# Reading side-chain edits in a minibinder against integrase

The integrase surface covered by this 75-residue minibinder has a patch of aromatic and aliphatic side chains, mostly on helices, with glutamates along its edge. Beside it, a strand and a loop present a tryptophan and a tyrosine.

Target sequence: MNFVIDKLEGLHVEFSKLVSMMNYARYTTMQAVESLTIEELDYLYDKEANSIGMLLYHMAAIEFYYQIHTFEDREPTEAELERWLPGIELGDLGREKIKGNAIEFYINTLQEVRSKTIETFQSLPDEWLFKTTDFWYDKPANNYFKWFHVFEDEINHRGQIRLIKKMQKAHAVK

Starting binder: GFSPEDLAEAVRLLSPFLTPEQLAQVPHGARQFRTKKGKAWLFLPRPDDPNFHIIKLDMSDADAERLAELLRKNR

Co-folded model of the target and the binder:
């Protein structure tokens, strides 16, 4: 556990700050989920709910999408969509495809994607983070904002995960 | 930006695949892409949310090509 935003070995200064924040967000996600059973990971509090497993897979899918979008300036291949679309879309597709997995599946998936992110960041200059491209609503965004959004989305969903855990506990008592 | 005429045509082509809420987002950054196998897909922003949809477009090649032209033209 580390409460310092600091220079990290193998990363330039701005990437070190970004990855320090990403590491803490991931740490809090893992604390919330590391002991969950398949039943807890699959729990749906209603028919429109996202399960905790769906939200974990979503975090990996979003990070993957921003890898191809920002590192490669392309859209996903058919094979990539087959794998990641359930996490990107969630909803009925997510509920259908993302179930029956132990916590190790989600942890390993998150780590697989994150490892590629870090490897690529190690090869990039800080200037890359400040490159501005068109984004939604005819507004510019830079790569720094896009990668902030990746862990901002994770923090938001970790909050949802904590709420789902409370809902599941309340239903078990009833 | 979309002209009114081009937006109306894009909405007509997309209406079988999108909810009314999703259709309202088309002028706000919708993009089409095609996979290697020629299938068309739509990237669509969500309102007031930096998340997005990726939606399969099961439409004719002619309609997909027309939509791609409209979206590029109005970028």
């Amino acid at each position: 556990m580390n409460f310092v935003i600091d220079k990290l070995e193998g990363l330039h200064v701005e990437f070190s700050k970004l990855v320090s924040m990403m590491n803490y967000a991931r740490y809090t996600t893992m604390q919330a989920v590391e002991s969950l059973t398949i039943e807890e990971l699959d729990y749906l509090y209603d028919k429109e709910a996202n399960s905790i497993g769906m939200l974990l897979y979503h975090m990996a899918a979003i990070e993957f999408y921003y890898q191809i979008h920002t590192f490669e300036d392309r859209e996903p291949t058919e094979a990539e969509l087959e794998r990641w679309l359930p996490g990107i879309e969630l909803g009925d597709l997510g509920r259908e495809k993302i179930k029956g997995n132990a916590i190790e599946f989600y942890i390993n998936t998150l780590q697989e994607v994150r490892s590629k992110t870090i490897e690529t960041f190690q090869s990039l200059p800080d200037e890359w983070l400040f490159k501005t491209t068109d984004f939604w609503y005819d507004k510019p965004a830079n790569n720094y904002f896009k990668w902030f959004h990746v862990f901002e989305d994770e923090i938001n969903h970790r909050g949802q995960i904590r709420l789902i855990k409370k809902m599941q506990k309340a239903h078990a008592v009833k | 930006g979309f002209s009114p005429e081009d937006l109306a045509e894009a909405v007509r082509l997309l209406s079988p695949f999108l909810t009314p809420e999703q259709l309202a987002q088309v002028p706000h950054g919708a993009r089409q892409f095609r996979t290697k196998k020629g299938k068309a897909w739509l990237f669509l922003p969500r309102p007031d949310d930096p998340n997005f949809h990726i939606i399969k477009l099961d439409m004719s090649d002619a309609d997909a090509e027309r939509l791609a032209e409209l979206l590029r033209k109005n970028r």

The binder lays its strands across the patch, which includes target Y65, L81, L85 and I88, and reaches target E75, E78 and E89. Each mutant is made from the running best and compared with it. All structures and binding changes here come from a computational model that judges predicted interfaces, and none is measured.

## 1. F52N

Binder F52, on the third strand, nestles among target I62, Y65, Y66, I88 and W136. Scored against the running best, the F52N mutant is predicted to bind worse.

The model cannot place this mutant reliably, so its contacts are unknown. A small polar amide probably fills this hydrophobic site poorly. F52 stays.

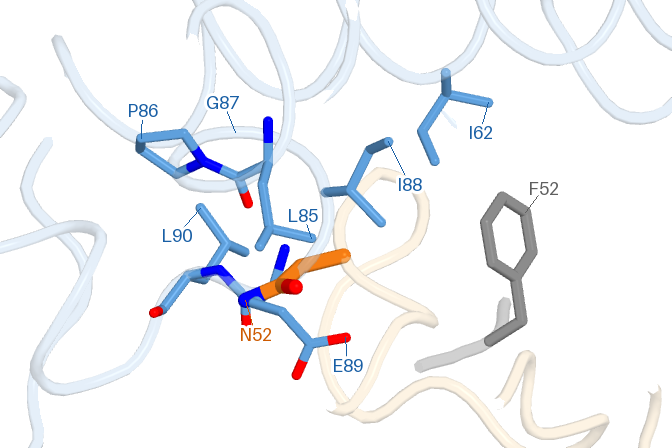
F52N laid onto the earlier design's pose, with the old side chain gray, the new one orange and target residues, including I62, L85 and I88, blue. Dashes in these pictures mark polar contacts in a single prediction; only those that persist from model to model count as bonds in the text.

## 2. W41K

On the second strand, binder W41 rests against target L81 and L85. Introduced into this binder, W41K is a predicted setback for binding.

No dependable bound structure emerges. Lysine likely gives the leucines less cover than the broad indole ring, while bringing a charge next to them. W41 is kept.

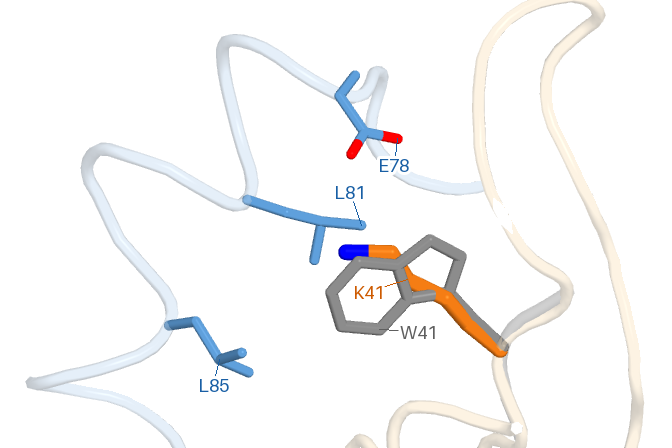
W41K laid onto the earlier design's pose, beside target E78, L81 and L85.

## 3. W41V

W41V swaps the same tryptophan, lying over target L81 and L85, for a small branched hydrocarbon. For binding to the target, the edit is computed to be harmful.

The pose is again uncertain. Together with the lysine result, this suggests that the position needs breadth and reach as well as hydrophobicity. The starting design remains the running best.

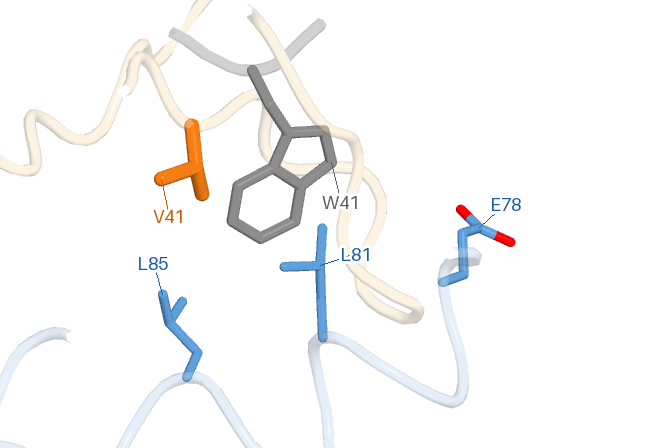
W41V with target E78, L81 and L85.

## 4. F43K

Binder F43, also on the second strand, leans on the rings of target Y65 and W136. Against the running best, the F43K mutant's predicted binding is judged far better.

Lysine still touches both rings, and adds a hydrogen bond to target Y65 and a salt bridge with target E75. It probably suits this boundary because its hydrocarbon stem can lie along aromatics while its charged tip reaches an acid. Elsewhere, binder P50 gains contacts with target F135, W136 and F145, while binder I54 loses target Y65 and I88. F43K is carried forward.

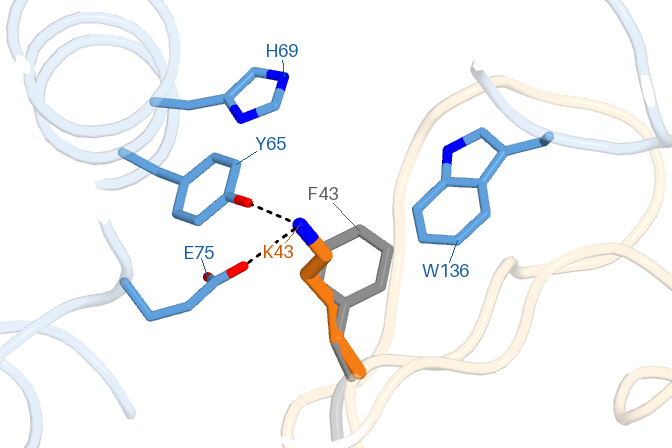
F43K with target Y65, H69, E75 and W136.

## 5. F33I

On the first strand, binder F33 spans target E75, P76 and L81. In the model, F33I is a large setback for binding.

Isoleucine reaches only target E75. Binder I54 regains target I88, but binder T35 loses its hydrogen bond to target E78. The shorter, branched side chain seems unable to bridge loop and helix as the ring does, so F33 stays.

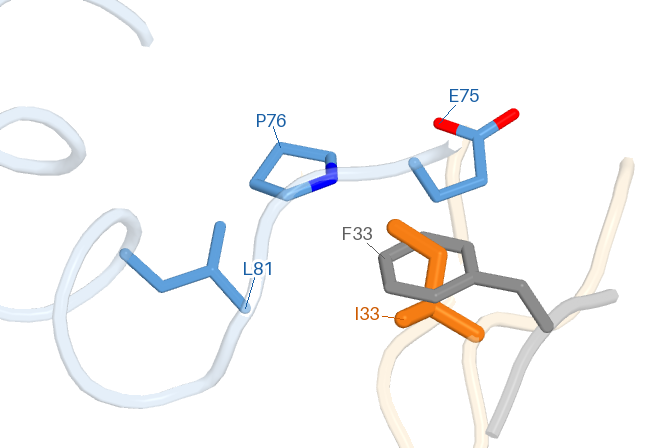
F33I with target E75, P76 and L81.

## 6. I54F

Binder I54, on the third strand, touches target L81 and L85 and makes a backbone hydrogen bond to target E89. For binding, I54F is predicted to be beneficial.

Phenylalanine keeps that bond and the contact with target L81, and trades target L85 for Y65, P76 and I88. The larger ring probably fills the patch more completely. Other contacts shift too: binder R31 gains a salt bridge with target D138, while binder K43 no longer lies against the target's aromatic rings. I54F joins F43K in the running best.

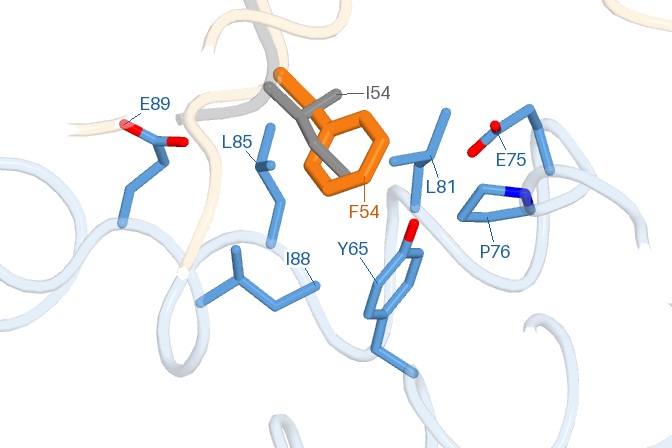
I54F among target residues including Y65, P76, L81 and I88.

## 7. K43M

Binder K43 now donates a hydrogen bond to target Y65 and pairs with target E75. The K43M mutant, compared with the running best, is predicted to bind far worse.

Methionine touches target Y65 but makes neither polar interaction. It is similar to lysine in length and flexibility, and phenylalanine also does much worse here, so the charged tip is the likely source of lysine's advantage. K43 is retained.

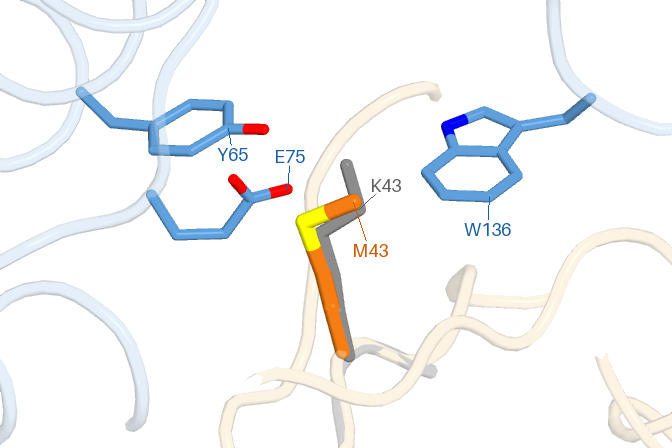
K43M with target Y65, E75 and W136.

## 8. D48E

Binder D48, in the loop between the second and third strands, only grazes target W136. Introduced here, D48E is a neutral change for predicted binding.

Glutamate is just as peripheral, which may be why the extra length matters little. A hydrogen bond appears between binder W41 and target E78 without evident benefit. The edit is not kept.

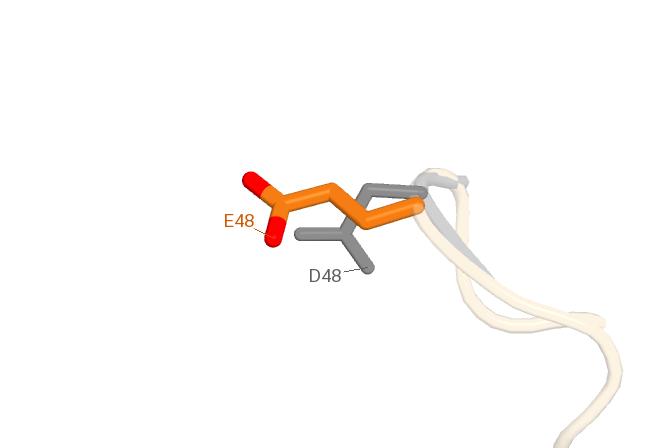
D48E, with no target residue close enough to be drawn.

## 9. K36D

Binder K36 sits in the loop after the first strand and makes no lasting contact with the target. For modelled binding, K36D is beneficial.

Aspartate settles against target T77 and hydrogen-bonds to the backbone of target E78. Short carboxylates are good partners for backbone amides near the start of a helix, which may explain why an acid suits this acidic edge. Binder T35 and K37 also gain contacts with target T77 and E78, respectively. K36D is carried forward.

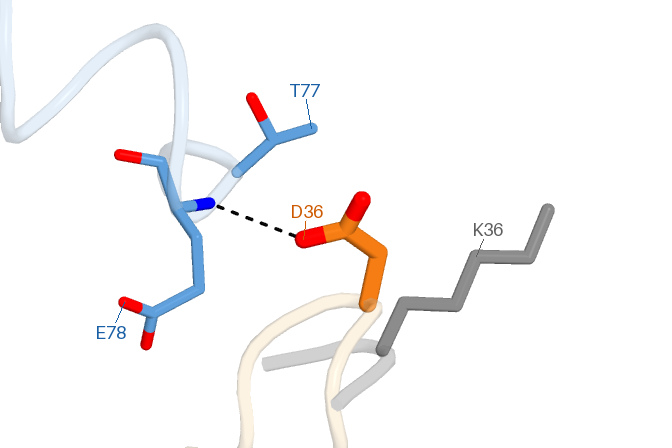
K36D with target T77 and E78.

## 10. T35W

Binder T35, on the first strand, fits against target T77 and E78 and hydrogen-bonds to the latter. T35W is expected to be a major setback for binding.

Tryptophan finds no stable contact, and binder F33 loses target E75 and P76. New contacts from binder Q32, R34 and K39 evidently do not compensate. The bulky ring probably disturbs how this strand sits. T35 stays.

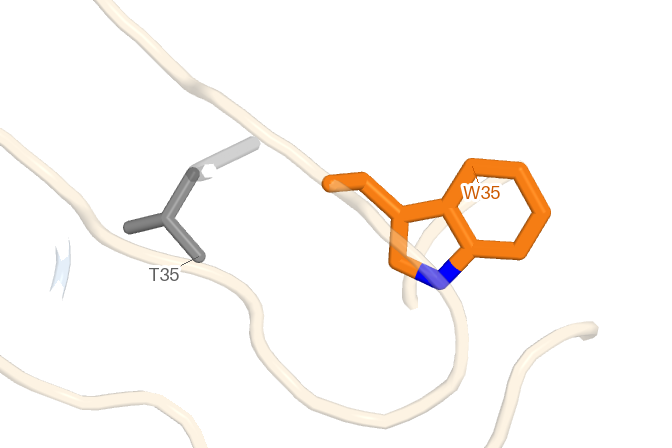
T35W, with the old binder laid onto the new pose and no target residue near enough to draw.

## 11. F33D

F33D puts an acid in place of the binder ring that covers target E75, P76 and L81. This mutant's computed binding is judged far worse than that of the running best.

Aspartate touches only target E75, bringing like charges together, and binder T35 and W41 lose their hydrogen bonds to target E78. As with isoleucine, lost coverage is a likely cause, here perhaps compounded by repulsion. F33 is kept.

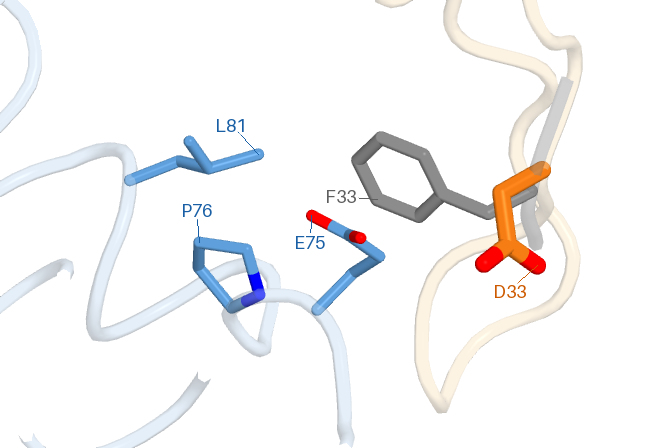
F33D with target E75, P76 and L81.

## 12. N51K

Binder N51, in the loop before the third strand, hydrogen-bonds to target H149. In this binder, N51K is predicted to be a neutral change.

Lysine instead hydrogen-bonds to target H58 and H157 and forms a salt bridge with target D153. The cost of ordering a flexible side chain and stripping its water may cancel these gains. N51 stays.

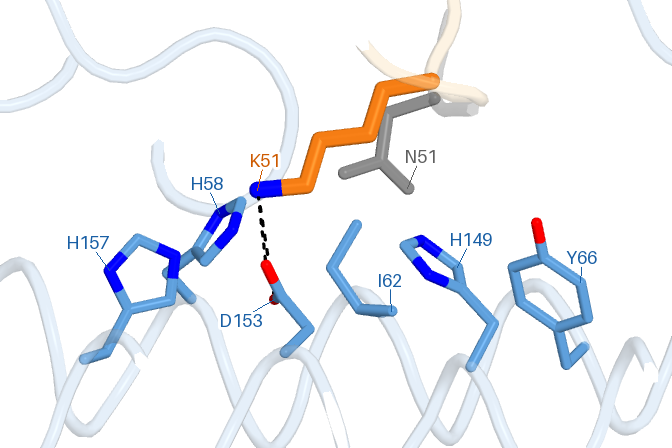
N51K near target residues including H58, H149, D153 and H157.

## 13. N51H

N51H replaces the same asparagine, the partner of target H149, with a polar ring. For predicted binding, the edit is inconsequential.

Histidine lies against target I62 and H149 and hydrogen-bonds to target D153, while binder R31 loses a salt bridge with target D134. The position appears to accept several polar arrangements about equally. The running best is unchanged.

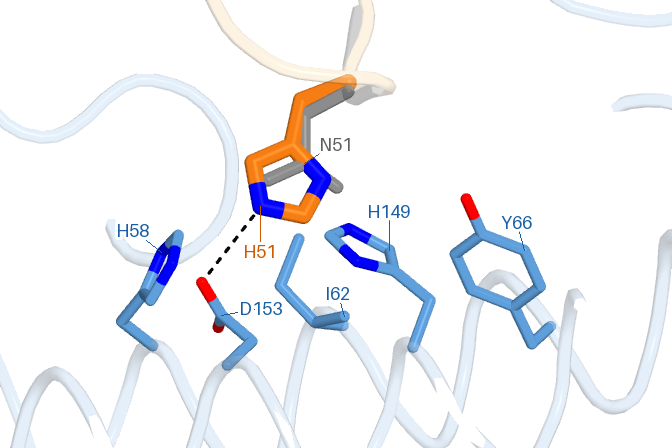
N51H near target residues including I62, H149 and D153.

## 14. D49H

Binder D49, in the same loop, makes a backbone hydrogen bond to target W136 and sits near the like charge of target D153. The model judges the D49H mutant's binding equivalent to that of the running best.

The backbone bond survives and the pairing of like charges disappears, as does binder R31's salt bridge with target D134. Any repulsion may have been mild. D49 stays.

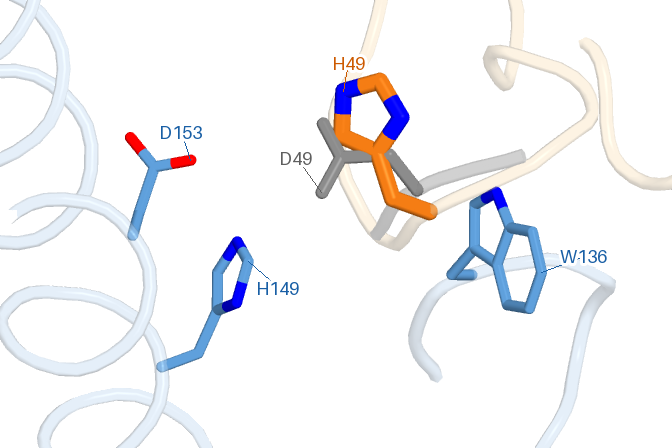
D49H with target W136, H149 and D153.

## 15. D49R

D49R reverses the charge of the binder aspartate beside target W136 and D153. It is computed to be a neutral change for binding.

Arginine keeps the backbone bond but forms no salt bridge. The useful contact here seems to belong to the main chain, and the edit is not adopted.

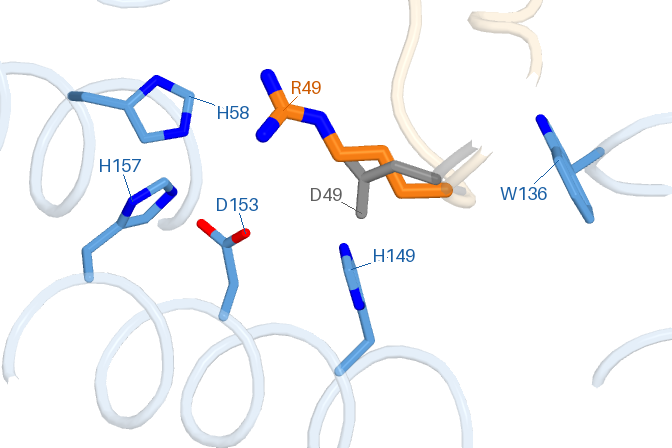
D49R with target H58, W136, H149, D153 and H157.

## 16. D49K

D49K places a different positive side chain where binder D49 meets target W136 and approaches target D153. For binding, its predicted effect is negligible.

Lysine retains the backbone bond, pairs with target D153 and hydrogen-bonds to target H58 and H157. These side-chain partners also bring no advantage from binder position 51, perhaps because water competes well for them. D49 remains.

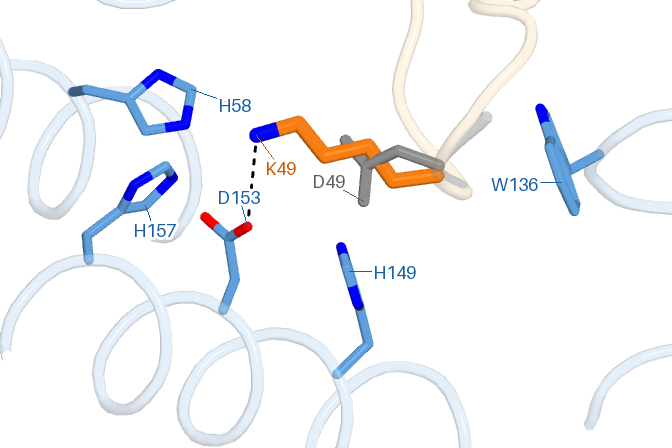
D49K with target H58, W136, H149, D153 and H157.

## 17. P47A

Binder P47, earlier in that loop, only brushes target W136 and Y137. Scored against the running best, the P47A mutant has about the same predicted binding.

Alanine makes equally little contact, although binder N51 now rests against target H149. The loop apparently does not depend on proline's rigidity here. The edit is left out.

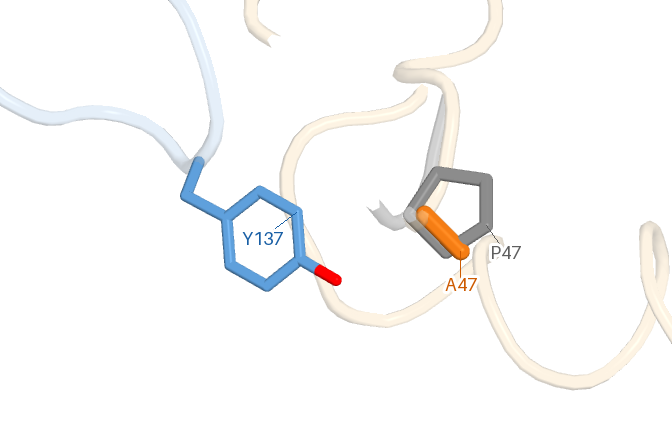
P47A with target Y137.

## 18. F33I

F33I returns in a binder that now carries I54F and K36D, where F33 still covers target E75, P76 and L81. In this setting, the edit is a predicted setback for binding.

Isoleucine again touches only target E75, and binder T35 loses target T77. The newer edits do not seem to replace the ring's coverage, so F33 stays.

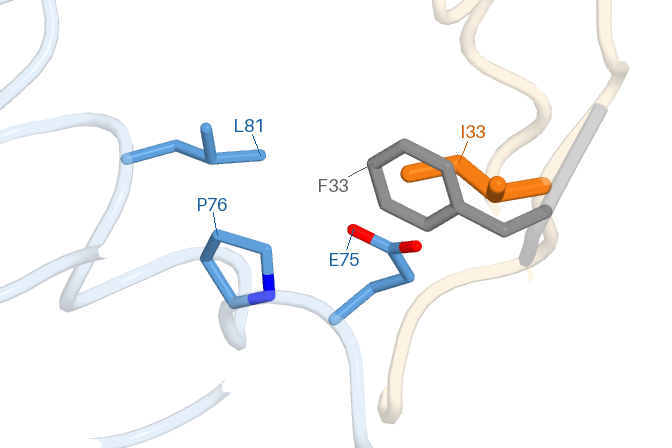
F33I beside target E75, P76 and L81.

## What this target wants from a binder

The best design overall is K36D/F43K/I54F. It is predicted to bind far better than the start, and its interface is modelled with confidence.

Final binder: GFSPEDLAEAVRLLSPFLTPEQLAQVPHGARQFRTDKGKAWLKLPRPDDPNFHFIKLDMSDADAERLAELLRKNR

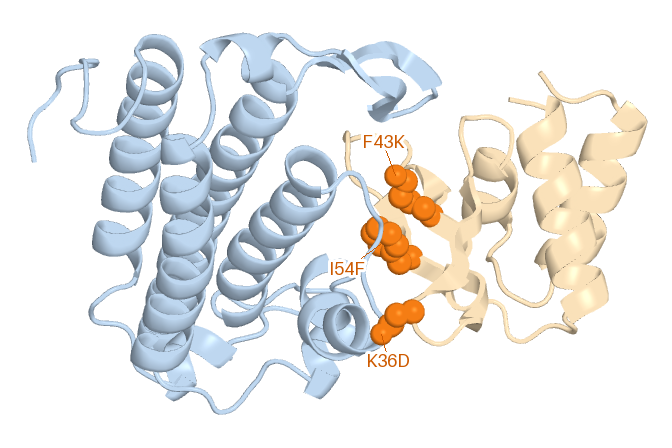
The whole final complex, with the target pale blue, the binder pale orange and the side chains of K36D/F43K/I54F as orange spheres.

The predictions favor broad aromatic side chains on the binder's strands: F33, W41, F52 and F54 together cover target Y65, P76, L81, L85, I88 and W136. At the edge, they favor well-placed polar groups, with binder K43 reaching target E75 and Y65, and the compact binder T35 and D36 meeting target T77 and E78.

They argue against shrinking the rings at binder positions 33, 41 and 52, putting an acid at 33, making 43 hydrophobic or crowding 35 with a large ring. The edits tried at binder loop positions 47, 48, 49 and 51 are tolerated but offer no predicted gain, even when they add a salt bridge.